# Substitutions in a minibinder against an eL8/eL30/eS12/Gadd45 domain protein

The target is a ribosomal protein eL8/eL30/eS12/Gadd45 domain-containing protein, or possibly one domain of it: MNLLGLATRARKTVSGTELVIGEIKKGKLKCIIIASDLAENSHKEVLAALNDRPIPVVDAFSADEISQAVGKRRKVLALTDQGFAKALLAKIKEGV

The starting design is an 84-residue minibinder: SNFSLAEQQKALEANVTKIYDTFIAQGFSGDEVVIFLMALDGPSDKKKRRKFKKLEKKFKKVMKKQFPDNKPLNALFDRVVAAQ

The predicted pose of the binder on its target:
């Protein structure tokens, strides 16, 4: 089990492109995870929905990795909890 | 302990939501709960071990008070404490 899997089990995620886009405006998303292999048009759709909102975007995981963590086929995921978001961003920063 | 590593991990998996909510109710921040959950989930680097140690007494109090009868979860916690 990994950080994304823990967040999913804690019910601190939103998954699926349309649901994530719809939640951007509500201000509860702390981090967005976009599959590294997401089609360019879909990637642009998510980024356009952000509309300069300062929600961090992570693209360090493939669709397979995201799907395994959430237990169903997903290419876009968002964290709704700052603790999980901080932990994820710290791991990405250390891996740079 | 009388529980295999697999039984210990299943206990964590089954209780993540309850652990999160219980620790928040006991006054932990989300950051502190994530430190706890990540330590139980797998191996920790030196920075994570240091953060866990700062909170270890508080974690022990919650485990004893709020999860006394969850034997496999306590076995996992005790193993993680011993490994830090």
């Amino acid at each position: 089990m990994n950080l994304l899997g823990l967040a999913t089990r804690a019910r601190k995620t939103v998954s699926g492109t349309e649901l994530v886009i719809g939640e951007i405006k509500k201000g509860k998303l702390k981090c967005i995870i976009i599959a590294s292999d997401l089609a360019e048009n879909s990637h642009k759709e998510v980024l356009a929905a952000l509309n300069d909102r300062p929600i961090p975007v992570v693209d360090a995981f493939s669709a397979d990795e995201i799907s395994q963590a959430v237990g169903k086929r997903r290419k876009v995921l968002a964290l709704t909890d700052q603790g999980f978001a901080k932990a994820l961003l710290a791991k990405i920063k250390e891996g740079v | 302990s009388n529980f295999s590593l697999a039984e210990q991990q299943k206990a964590l998996e089954a209780n993540v939501t309850k652990i999160y909510d219980t620790f928040i109710a006991q006054g932990f921040s989300g950051d502190e709960v994530v430190i706890f959950l990540m330590a139980l989930d797998g191996p920790s680097d030196k920075k994570k071990r240091r953060k866990f140690k700062k909170l270890e007494k508080k974690f022990k109090k919650v485990m004893k008070k709020q999860f006394p009868d969850n034997k496999p979860l306590n076995a996992l916690f005790d193993r993680v404490v011993a490994a830090q």

The site joins the target's N-terminal segment, Met1 to Lys12, with a largely helical stretch from Asp81 to Val96. Helix 1 of the binder runs past target Met1, Arg9, Ala10 and Lys12 and reaches Asp81 and Phe84. Helix 2 meets target Met1, Leu3, Leu6, Gly83, Phe84 and Lys86, and the following loop lies near Glu94.

All structures and changes in binding described here are computational predictions, and none is a laboratory measurement. Each step makes a substitution in the binder and compares it with the parent sequence, meaning the best design up to that point.

## 1. p.Tyr20Ile

The p.Tyr20Ile substitution in helix 1 is predicted to impair binding severely and is not kept. Tyr20 lies against target Lys12, Asp81 and Phe84 and forms a hydrogen bond with Asp81. Isoleucine has neither an aromatic ring nor a polar group, which may explain the loss, but the variant cannot be placed reliably on the target.

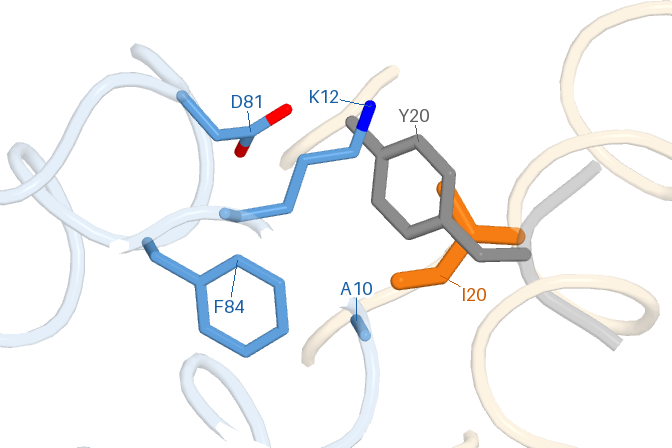
Close-up of p.Tyr20Ile, with the old side chain in gray, the new one in orange, and target Ala10, Lys12, Asp81 and Phe84 in blue. Here and below, any dashes link polar atoms that lie close in one sampled model; the text goes by what most predictions agree on, which may be fewer bonds.

## 2. p.Asp41Trp

With p.Asp41Trp in helix 2, the design ranks far lower, so aspartate stays. Asp41 rests against target Met1 and Leu6. A bulky indole may not fit there, although the variant's binding mode is too uncertain to show this.

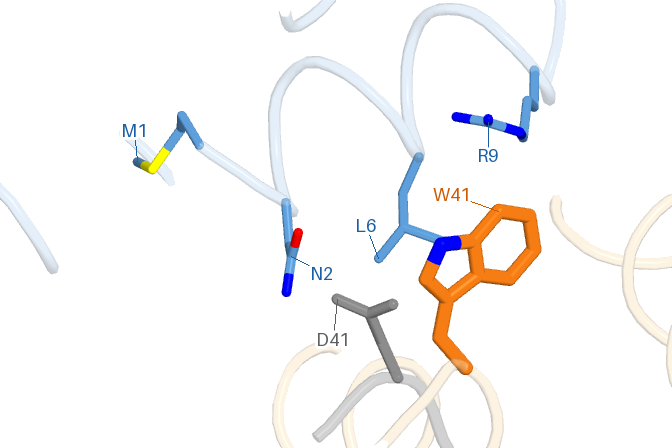
The p.Asp41Trp substitution beside target Met1, Asn2, Leu6 and Arg9.

## 3. p.Tyr20Val

Computed binding goes down with p.Tyr20Val, and the parent sequence is unchanged. Again, no dependable arrangement of the complex emerges. Valine, like isoleucine, is branched and nonpolar, and probably can neither span target Lys12 and Phe84 nor replace the hydrogen bond to Asp81.

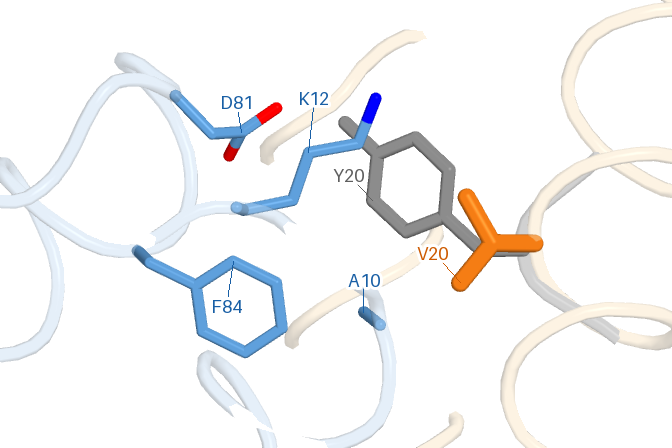
The p.Tyr20Val variant laid onto the earlier design's pose, with target Ala10, Lys12, Asp81 and Phe84.

## 4. p.Lys48Phe

In helix 3, p.Lys48Phe is predicted to be beneficial and enters the parent sequence. Neither side chain touches the target consistently, so direct contact does not explain the gain. Elsewhere, binder Asp31 settles against target Lys86, binder Leu37 meets target Leu6, and binder Lys47 forms a salt bridge with target Glu94. Exchanging a charge for an aromatic ring may therefore alter how the binder sits.

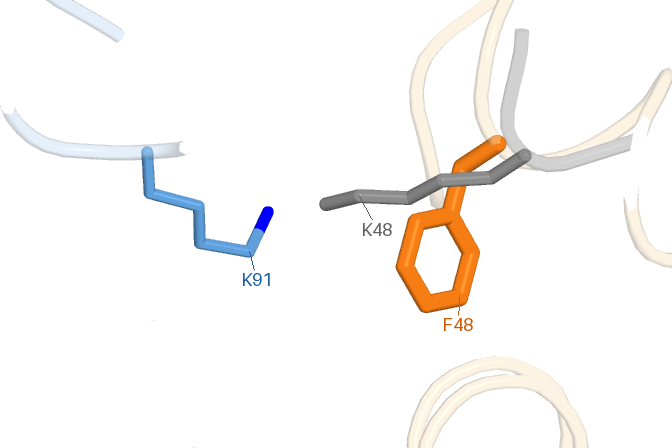
The p.Lys48Phe substitution, shown with target Lys91.

## 5. p.Gly30Leu

The predicted effect of p.Gly30Leu in helix 2 is neutral, and it is not adopted. Gly30 only grazes target Gly83, and leucine brushes Asp81, Gln82 and Gly83 just as lightly. A hydrophobic side chain seems to be tolerated here but to find little to bury against this polar patch.

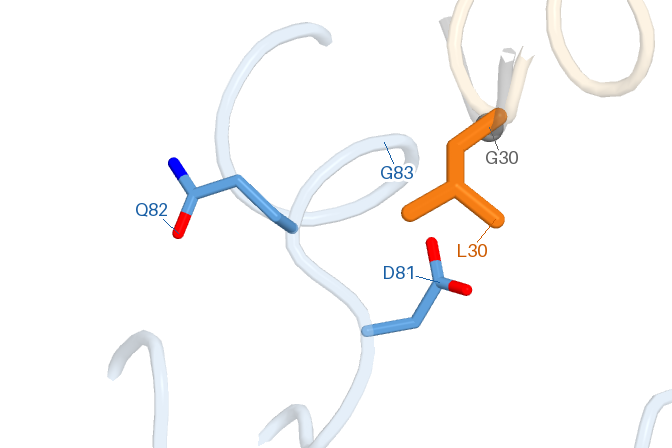
The p.Gly30Leu substitution near target Asp81, Gln82 and Gly83.

## 6. p.Leu12Val

The helix 1 variant p.Leu12Val ranks lower and is set aside. Leu12 makes a hydrophobic contact with target Met1, whereas valine holds no lasting contact, presumably because it is too short. The salt bridge between binder Glu13 and target Arg9 also disappears.

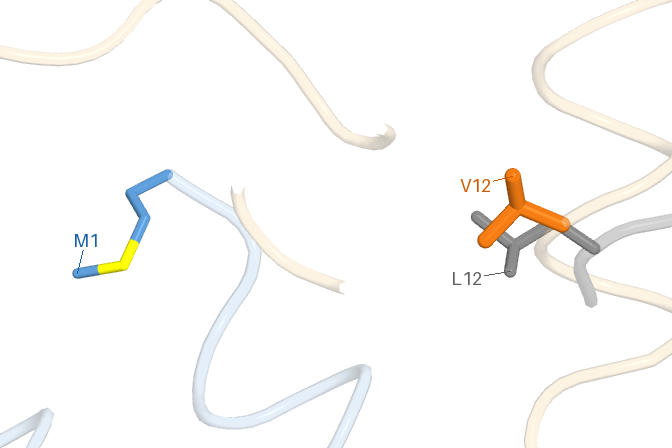
The p.Leu12Val substitution opposite target Met1.

## 7. p.Gly30Ser

Computed binding goes up sharply with p.Gly30Ser, which joins Phe48 in the parent sequence. Serine turns a glancing contact with target Gly83 into a hydrogen bond to its backbone, the likely source of the gain. The improvement comes even though binder Glu13 loses its salt bridge to target Arg9 and binder Asp31 loses its close packing with target Lys86.

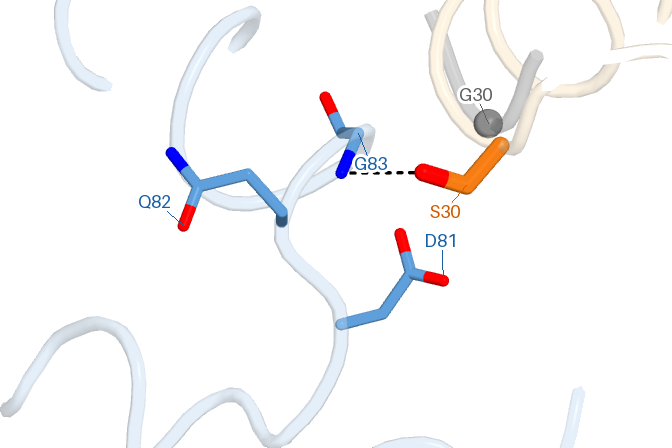
The p.Gly30Ser substitution beside target Asp81, Gln82 and Gly83.

## 8. p.Glu13Leu

In helix 1, p.Glu13Leu is predicted to be neutral, and glutamate is retained. Both side chains lie against target Met1 and Arg9. Glu13 makes no salt bridge in this parent sequence, so leucine may simply supply an equivalent surface.

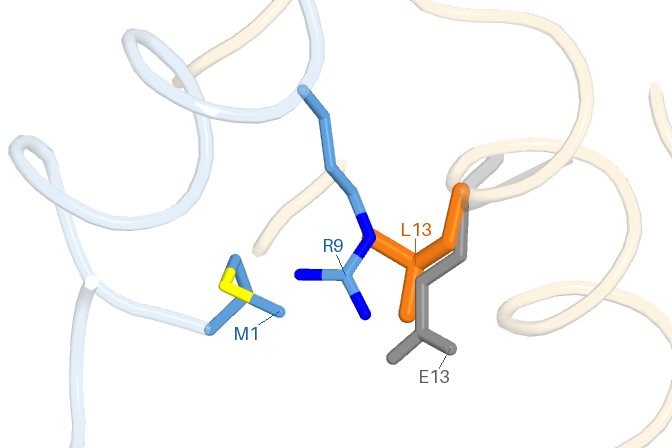
The p.Glu13Leu substitution with target Met1 and Arg9.

## 9. p.Leu55His

The p.Leu55His variant ranks about level with the parent sequence and is not carried forward. Neither residue at this helix 3 position keeps in contact with the target, which is consistent with the lack of effect.

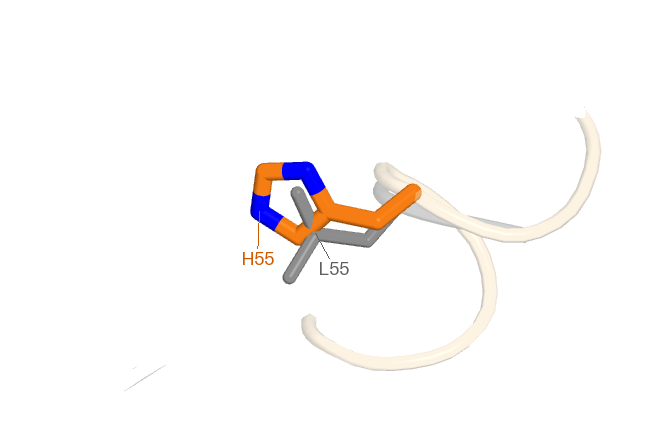
The p.Leu55His substitution, with no target residue near enough to be drawn.

## 10. p.Glu13Met

Computed binding is essentially unchanged by p.Glu13Met, so Glu13 remains. Methionine keeps the contact with target Arg9 and touches Leu6 in place of Met1. Binder Asp41 also leaves target Met1, and instead rests against and hydrogen-bonds to Asn2. These exchanges appear to balance out.

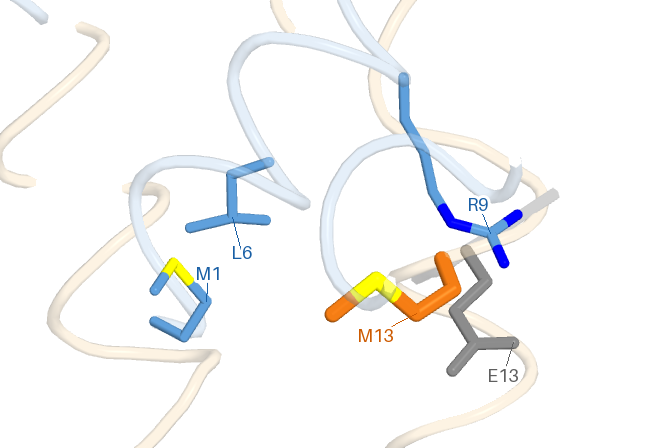
The p.Glu13Met substitution among target Met1, Leu6 and Arg9.

## 11. p.Tyr20Lys

The predicted effect of p.Tyr20Lys is strongly negative, and tyrosine stays. Lysine still touches target Lys12 and forms a salt bridge with Asp81, but it loses tyrosine's packing against Asp81 and Phe84. Neither the charge pair nor a new contact between binder Met38 and target Leu6 compensates. Together with the isoleucine and valine variants, this suggests that the position needs a broad ring, probably along with its polar tip.

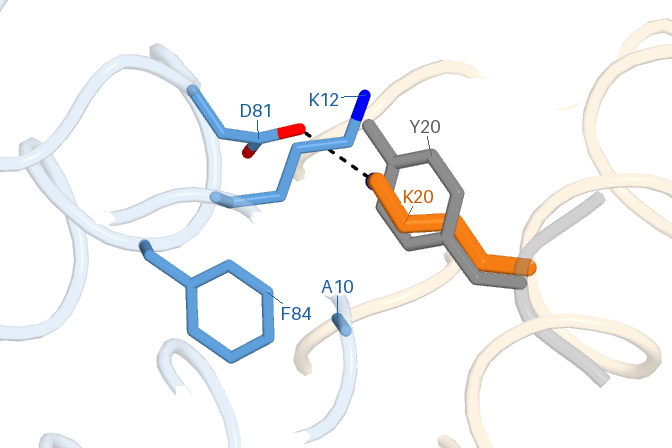
The p.Tyr20Lys substitution with target Ala10, Lys12, Asp81 and Phe84.

## 12. p.Met38His

In helix 2, p.Met38His leaves the ranking about the same and is not kept. Histidine preserves methionine's contact with target Leu3 and also reaches Lys91, while binder Phe48 comes against target Ala87. Added contacts thus do not always improve predicted binding.

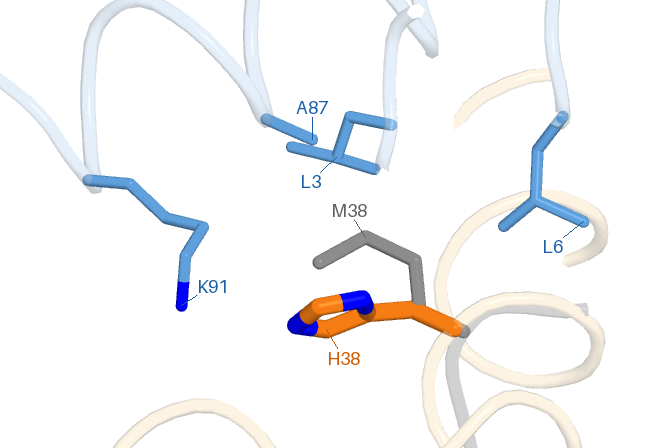
The p.Met38His substitution near target Leu3, Leu6, Ala87 and Lys91.

## 13. p.Ser30Asp

The p.Ser30Asp substitution is predicted to be highly deleterious, so serine is retained. Aspartate keeps a hydrogen bond to the backbone of target Gly83 and lies against Gln82 and Gly83, and binder Glu13 regains its salt bridge with target Arg9. However, the new carboxylate sits close to that of target Asp81. Repulsion between them probably outweighs the favorable contacts.

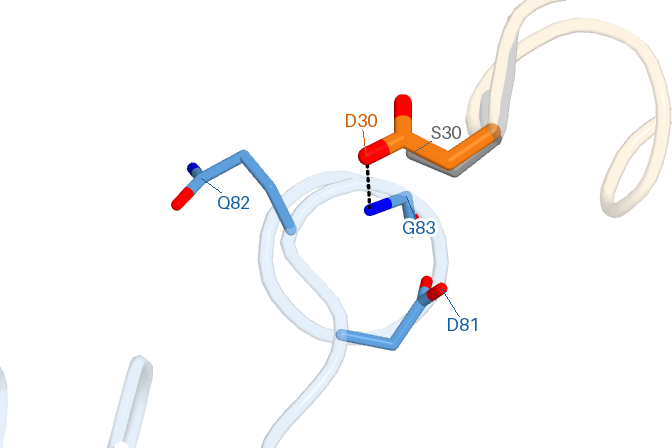
The p.Ser30Asp substitution beside target Asp81, Gln82 and Gly83.

## 14. p.Asp45Ile

In the loop after helix 2, p.Asp45Ile is predicted to improve binding and is added to the parent sequence. Asp45 places a negative charge near target Glu94, whereas isoleucine nestles against Glu94 and Val96. Binder Phe48 also gains contact with target Ala87 and Ala90. Relief of repulsion and added nonpolar packing plausibly both contribute, even though binder Lys51 now approaches the similarly charged target Lys86.

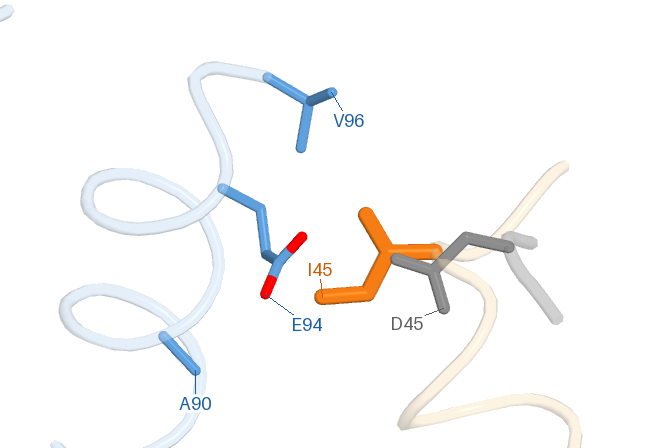
The p.Asp45Ile substitution with target Ala90, Glu94 and Val96.

## 15. p.Ser30His

With p.Ser30His, computed binding goes down steeply, and the parent sequence stands. Histidine hydrogen-bonds to target Asp81 instead of the Gly83 backbone. Binder Lys51 is no longer close to target Lys86, but this does not rescue the variant. The larger ring apparently cannot reproduce serine's close fit to the backbone.

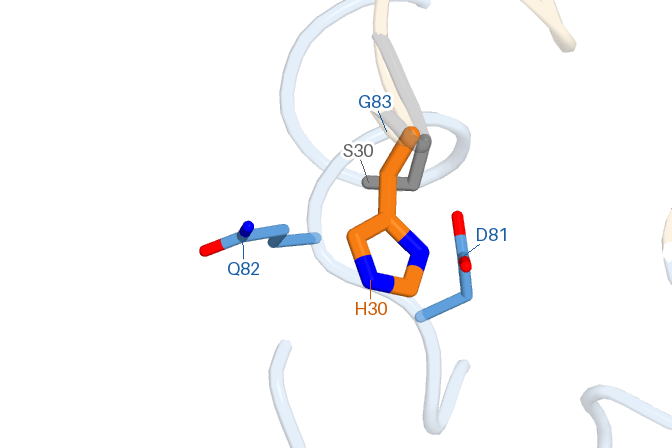
The p.Ser30His substitution near target Asp81, Gln82 and Gly83.

## 16. p.Asp41Glu

The p.Asp41Glu substitution is predicted to be neutral and is not adopted. Glutamate maintains the contact with target Leu6 and trades Met1 for Asn2, with which it forms a hydrogen bond. A modest extension with the same charge seems to be accommodated where tryptophan is not.

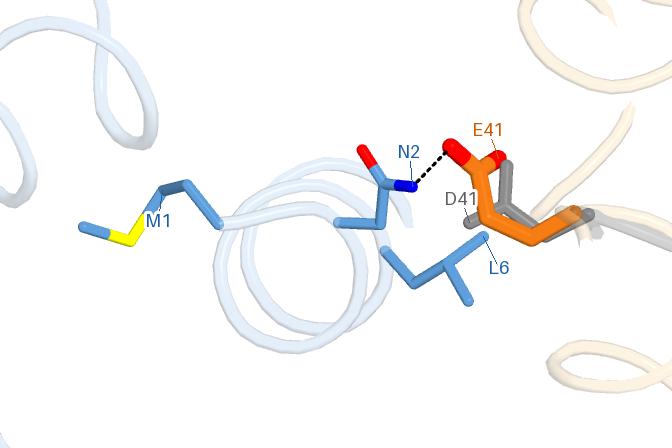
The p.Asp41Glu substitution beside target Met1, Asn2 and Leu6.

## The resulting design and the target's preferences

The highest-ranking design carries p.Gly30Ser, p.Asp45Ile and p.Lys48Phe: SNFSLAEQQKALEANVTKIYDTFIAQGFSSDEVVIFLMALDGPSIKKFRRKFKKLEKKFKKVMKKQFPDNKPLNALFDRVVAAQ

It ranks far higher than the starting design, and its interface is predicted with confidence.

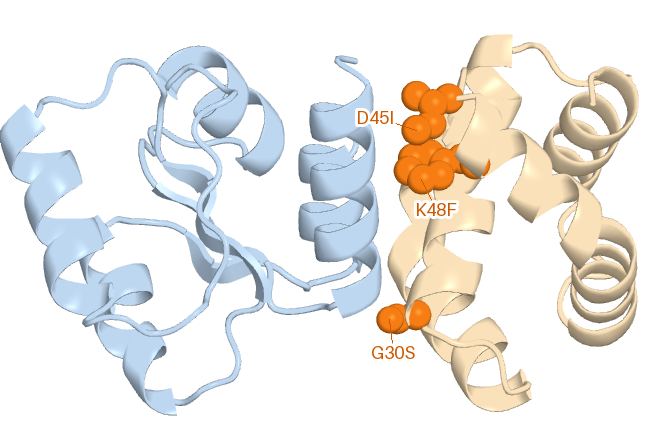
The whole final complex, with the target in pale blue, the binder in pale orange, and side chains that differ from the start as orange spheres.

On binder helix 1, the predictions favor tyrosine at position 20, lying against target Lys12 and Phe84 and hydrogen-bonding to Asp81. Position 12 appears to need a hydrophobic side chain long enough to reach target Met1. On helix 2, they favor a small, uncharged hydrogen-bonding residue at position 30, where serine engages the backbone of target Gly83. Nonpolar residues are preferred opposite the target's C-terminal end: in the final model, binder Ile45 meets target Glu94 and Val96, and binder Phe48 covers target Ala87, Ala90 and Lys91.

Binder positions 13, 38 and 55 tolerate the replacements tried, and position 41 accepts either acidic residue. Binder Val16, Thr17, Asp31, Val34 and Leu37 also line the modelled interface, but their preferences are untested.

The predictions argue against aliphatic or lysine replacements for binder Tyr20, shortening Leu12, histidine at position 30 and tryptophan at position 41. They also disfavor aspartate beside target Asp81 or Glu94, and near Asp81 this holds even when it makes a hydrogen bond.